Mutating a nanobody against an actinomycete acetyl-CoA acetyltransferase

The target was acetyl-CoA acetyltransferase from Actinomycetes, possibly a single domain of it: MPQITFTMATACETVDSVYATLSSGTQTMIAKGVRAEALGETSTVHAVLAKLKPLFLSTGNTFADTASKVSDPDMKAALNKLAEAARKEATFSSFAQFRSLESMTAAPEAVLKQKCSQAGSPLQNIE

The starting nanobody, numbered sequentially along the chain, was: QVQLQESGGGLVQAGGSLRLTCALSERIDSRLALGWFRQPPGKEREFVASLYVFDGSTHYTDSVKGRFTISRDNAENTLYLQMNSLKTEDTAVYYCAARRLLKGLGLRFEDYWGQGTQVTVSS

All structures and binding outcomes here are computational predictions, and none came from an assay.

The first step, L107V in CDR3, was classified as affinity-enhancing in the prediction and became the incumbent. The binder's Leu107 had rested against the target's Val34, Phe95 and Phe98. Valine kept Phe98 and traded the others for Ile30, suggesting that a compact hydrophobic side chain suited this greasy patch.

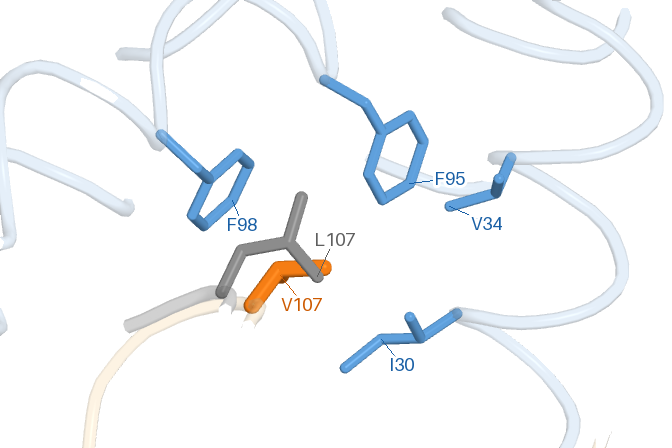
L107V is shown with the target's Ile30, Val34, Phe95 and Phe98, with the old side chain gray, the new one orange and target residues blue. Here and below, any dashes link polar atoms that lie close in one sampled model; only those that persist from model to model count as bonds in the text.

Swapping in R100G gave a weaker predicted binder, so the incumbent stayed. Neither residue held a steady target contact at this CDR3 position, leaving no direct explanation. In the starting design, though, Arg100 had formed a salt bridge with the target's Glu127, so its charge may still have helped.

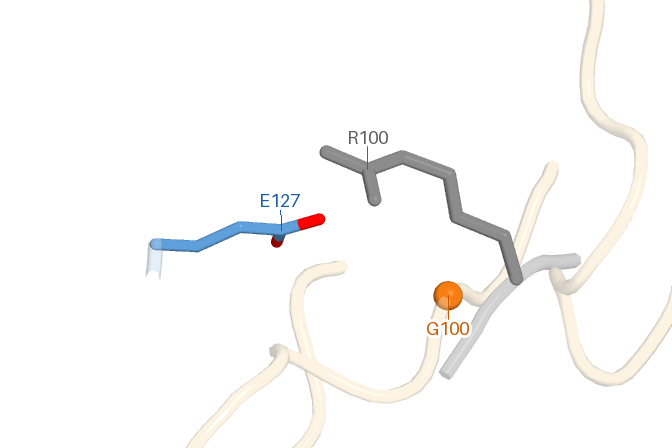
R100G is shown with the target's Glu127.

With L32I/L105Q, predicted engagement remained about steady, and the pair was not kept. CDR1 position 32 had no stable contact either way. In CDR3, Leu105 had lain against the target's Leu82, Ala85, Ala86, Glu89 and Thr105. Glutamine retained only Leu82 of these but hydrogen-bonded to its backbone, and the binder's backbone bond to the target's Glu109 survived. The polar gain may have offset the lost packing.

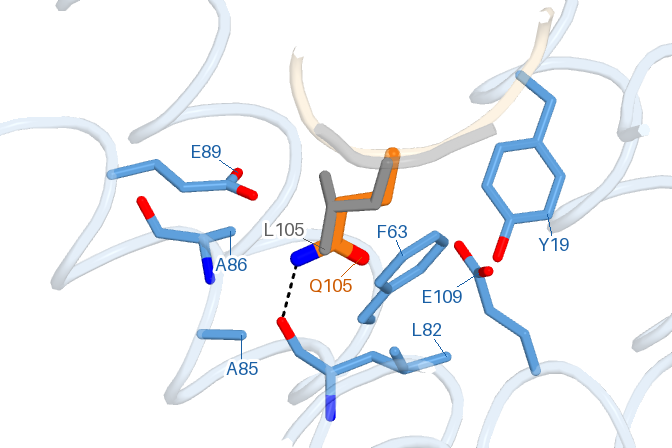
L105Q is shown with the target's Tyr19, Phe63, Leu82, Ala85, Ala86, Glu89 and Glu109.

For predicted binding, L102W in CDR3 was very harmful and was dropped. Tryptophan touched the target's Glu127, just as leucine had, but the surrounding loop rearranged. The binder's Leu101, Lys103 and Leu105 lost the target's Gln27, Asn125 and Thr105, respectively. Some new contacts appeared, but the bulky ring probably disturbed the loop's fit.

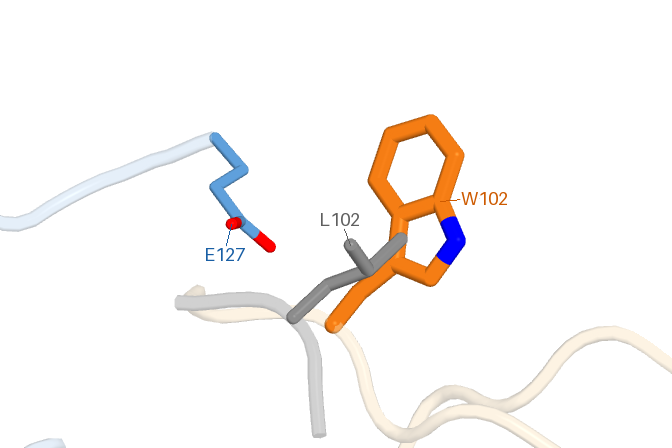
L102W is shown with the target's Glu127.

Y52I in CDR2 was classed as reducing predicted affinity and was set aside. Tyr52 had leaned on the target's Arg35, and isoleucine reached Ala31 and Lys32 as well. However, the binder's Phe54 lost those same residues. The apparent gain seems to have come at the expense of a better-placed aromatic neighbor.

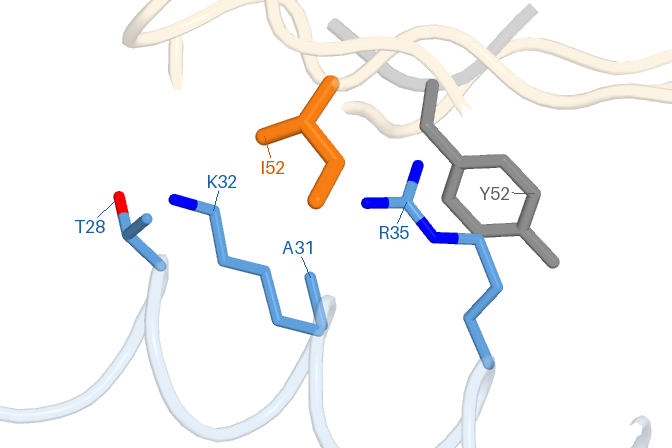
Y52I is shown with the target's Thr28, Ala31, Lys32 and Arg35.

Putting in G104E left the binder weaker in the model, and glycine stayed. This CDR3 glycine had only grazed the target's Tyr19, Leu22, Glu109, Asn125 and Ile126. Glutamate placed a negative charge near Glu109, while the binder's Leu102 and Arg108 lost contacts with the target's Glu127. Repulsion and crowding were both plausible causes.

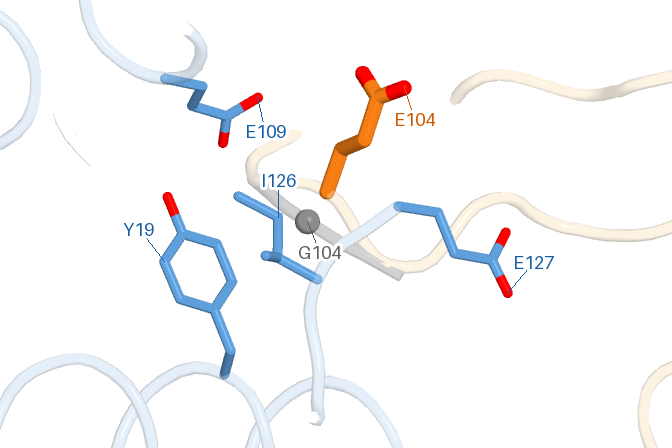
G104E is shown with the target's Tyr19, Glu109, Ile126 and Glu127.

The G104P variant's predicted engagement faded sharply, and it too was discarded. Proline made firmer contact than glycine, against the target's Leu22 and Thr26. The binder's Lys103 gained a salt bridge to the target's Glu109 but left Asn125 and Ile126, and Leu102 let go of Glu127. Since an uncharged replacement also hurt, the loop probably needed glycine's small size or backbone freedom.

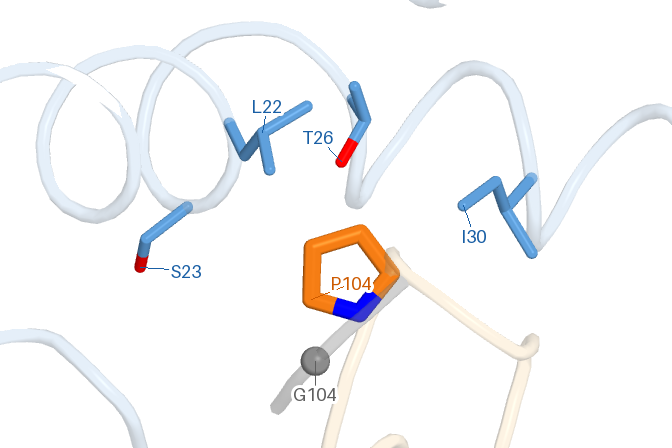
G104P is shown with the target's Leu22, Ser23, Thr26 and Ile30, with the old binder laid onto the new pose.

R31I/L105Q was beneficial for predicted binding and became the incumbent. Neither arginine nor isoleucine at CDR1 position 31 had a steady target contact. Gln105 again exchanged most of leucine's packing for a hydrogen bond to the backbone of the target's Leu82. Elsewhere, the binder's Val107 picked up the target's Phe95, and Arg108 swapped its bond to Glu127 for a salt bridge with Glu109. The contrast with L32I/L105Q hinted that the CDR1 partner mattered, but neither mutation was tested alone.

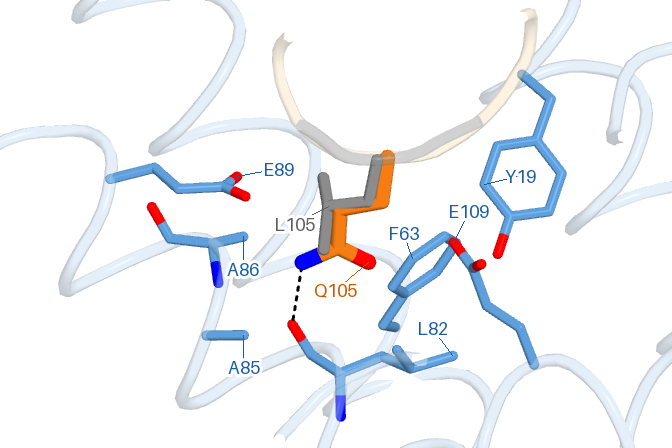
L105Q is shown with the target's Tyr19, Phe63, Leu82, Ala85, Ala86, Glu89 and Glu109.

V107G came out as affinity-reducing in the calculation, so valine was retained. The binder's Val107 had nestled against the target's Ile30, Phe95 and Phe98, whereas glycine merely brushed Ile30 and Phe98. Its neighbor Gln105 also lost packing against the target's Leu82. Shortening leucine had helped here, but removing the side chain presumably left the hydrophobic patch uncovered.

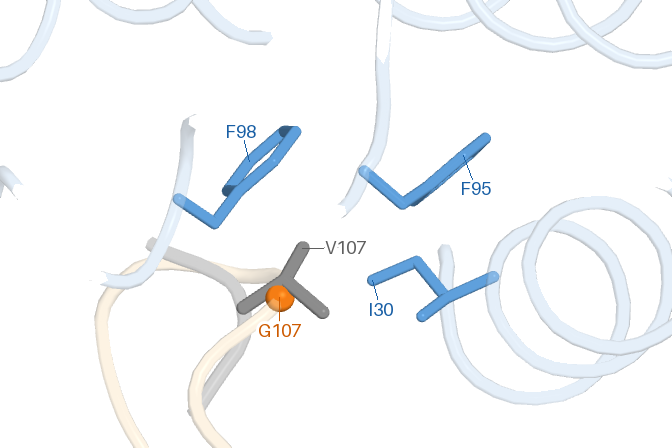
V107G is shown with the target's Ile30, Phe95 and Phe98.

With F109I in CDR3, the binder ended up stronger in the prediction, and this became the incumbent. Phe109 had pressed against the target's Val34, which isoleucine only skimmed. The binder's Leu32 now reached Val34, and Gln105 gained a hydrogen bond to the target's Glu89 while losing its backbone bond to Glu109. The smaller residue may have let the loops settle better, although it also left the binder's Arg99 near the target's own Arg99.

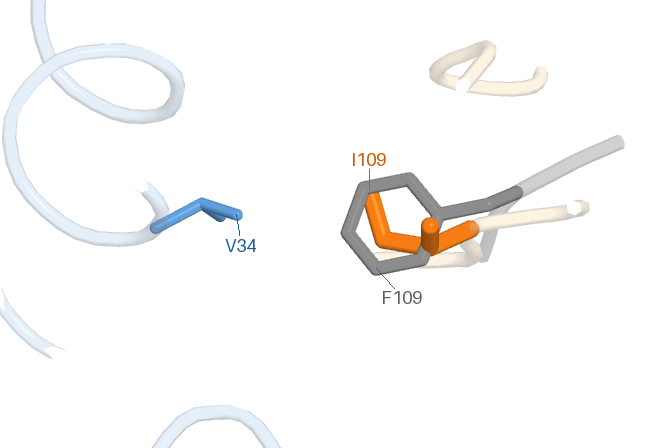
F109I is shown with the target's Val34.

Engagement was predicted to intensify with L32I/R99L, and both mutations were carried forward. The binder's Ile32 kept leucine's contacts with the target's Ala31 and Val34 and added Gln27, to which the backbone of the binder's Asp29 now hydrogen-bonded. In CDR3, Leu99 lightly touched the target's Val34 and removed the positive charge beside the target's Arg99. Better CDR1 packing and relief of repulsion could each have contributed, but this step did not separate them.

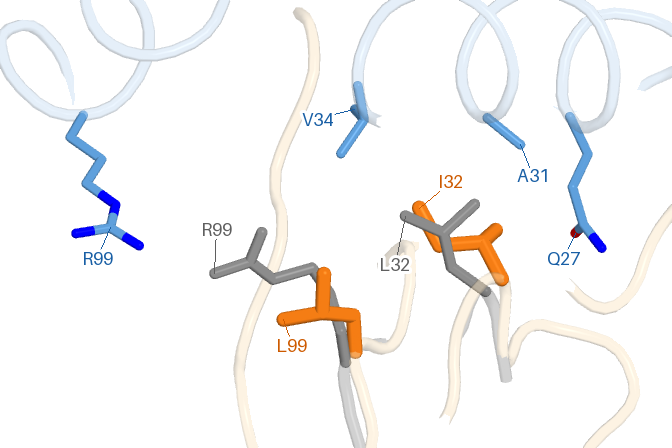
L32I/R99L is shown with the target's Gln27, Ala31, Val34 and Arg99.

For modelled binding, G106N in CDR3 was harmful, and the incumbent stood. Gly106 had sat loosely by the target's Phe56, Glu89 and Phe98. Asparagine made contact with the target's Glu89 and Leu101, and nothing was lost elsewhere, so the contacts did not explain the decline. A backbone shape that favors glycine was one possibility.

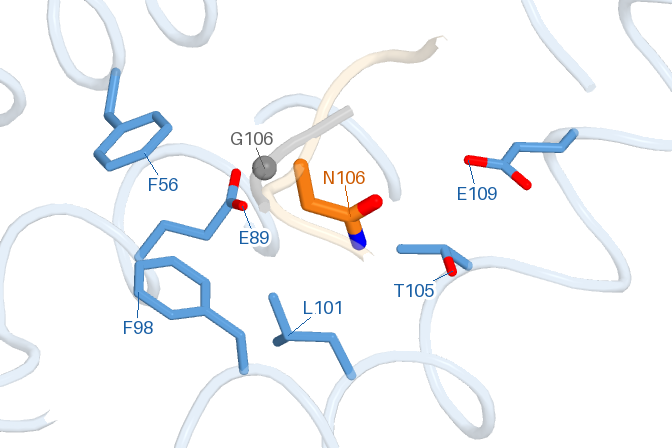
G106N is shown with the target's Phe56, Glu89, Phe98, Leu101, Thr105 and Glu109.

The CDR3 pair L102K/K103H was classified as lowering predicted affinity and was not kept. Lys102 still touched the target's Glu127. His103 preserved the backbone hydrogen bonds to Glu127 but contacted Ser23 instead of Asn125. Farther along, the binder's Val107 traded the target's Phe95 for Phe56, and Ile109 came away from Val34. The loop may have sat less well, though neither mutation could be blamed individually.

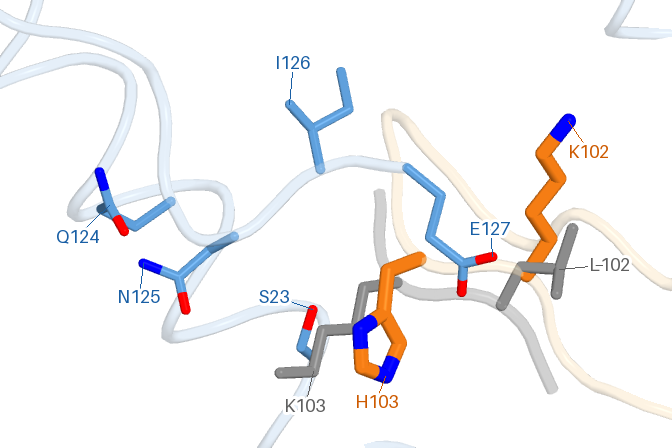
L102K/K103H is shown with the target's Ser23, Gln124, Asn125, Ile126 and Glu127.

Swapping in F54I in CDR2 made for a far weaker predicted binder, so phenylalanine stayed. Its ring had spanned the target's Thr28, Ala31, Lys32 and Arg35 along a helix face. Isoleucine reached only Ala31 and Lys32, and the binder's Ile32 lost the target's Gln27. As Y52I had hinted, this surface seemed to need a broad, flat ring, which can lie against long lysine and arginine side chains.

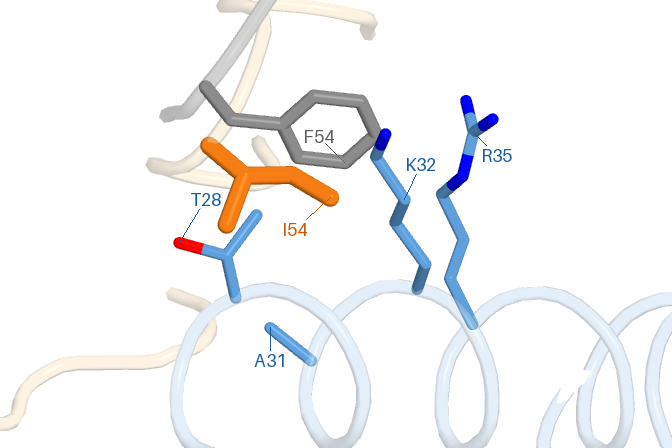
F54I is shown with the target's Thr28, Ala31, Lys32 and Arg35.

The I31K/G106P variant's expected engagement fell steeply, and the incumbent was unchanged. Ile31 had just grazed the target's Gln27, while lysine found no steady partner. Pro106 contacted the target's Ala85, Glu89 and Thr105, more than glycine had managed. But CDR1 loosened: the binder's Asp29 lost its bond to Gln27, and Ile32 lost Gln27 and Val34. Either the added charge or the stiffened CDR3 could have been responsible.

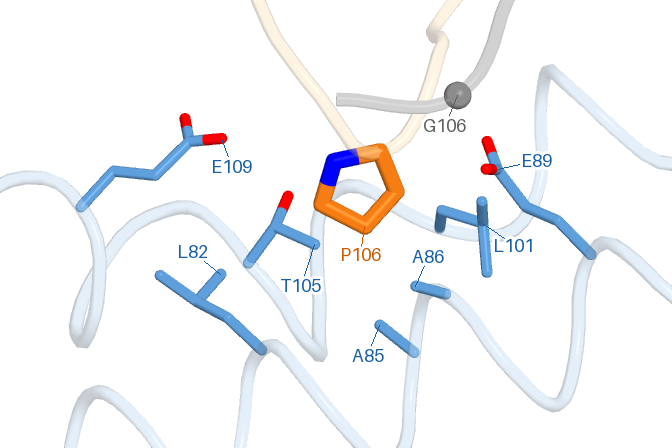
G106P is shown with the target's Leu82, Ala85, Ala86, Glu89, Leu101, Thr105 and Glu109.

The best design overall carried R31I/L32I/R99L/L105Q/L107V/F109I. It was predicted to bind far better than the start, with a confidently modelled interface, and its sequence was: QVQLQESGGGLVQAGGSLRLTCALSERIDSIIALGWFRQPPGKEREFVASLYVFDGSTHYTDSVKGRFTISRDNAENTLYLQMNSLKTEDTAVYYCAALRLLKGQGVRIEDYWGQGTQVTVSS

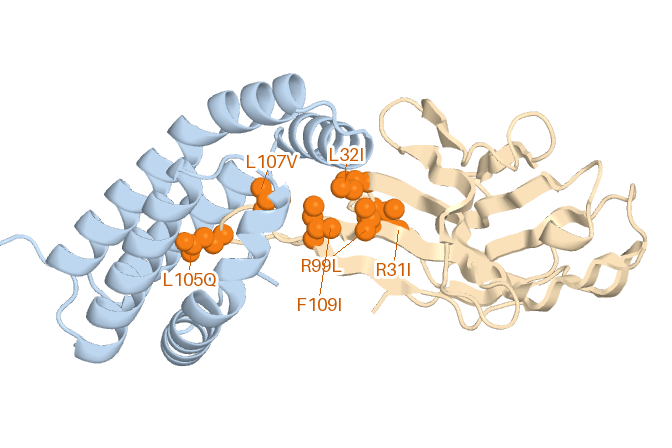
The whole final complex is shown with the target pale blue, the binder pale orange and side chains that differ from the start as orange spheres.

Along the target's helix from Gln27 to Leu39, the predictions favored aromatics at binder positions 52 and 54, especially Phe54. The binder's Asp55 and Ser57 supplied a salt bridge and a hydrogen bond to the target's Arg35, though neither was varied. The hydrophobic surface formed by the target's Ile30, Ala31, Val34, Phe95 and Phe98 favored modest aliphatic side chains, particularly the binder's Val107 and Ile109, alongside Ile32 and Leu101. Ile31, Ile32, Leu99 and Gln105, the last bonded to the backbone of the target's Leu82, were supported only as members of paired mutations.

At the target's acidic Glu127 and Glu109, the favored design offered salt bridges from Arg100 and Arg108, with Leu102 and the backbone of Lys103 also holding Glu127. The predictions favored keeping glycine at binder positions 104 and 106, even where a replacement touched more of the target. They argued against tryptophan at 102, glycine at 100 or 107, negative charge near the target's Glu109 and, more tentatively, positive charge beside the target's Arg99.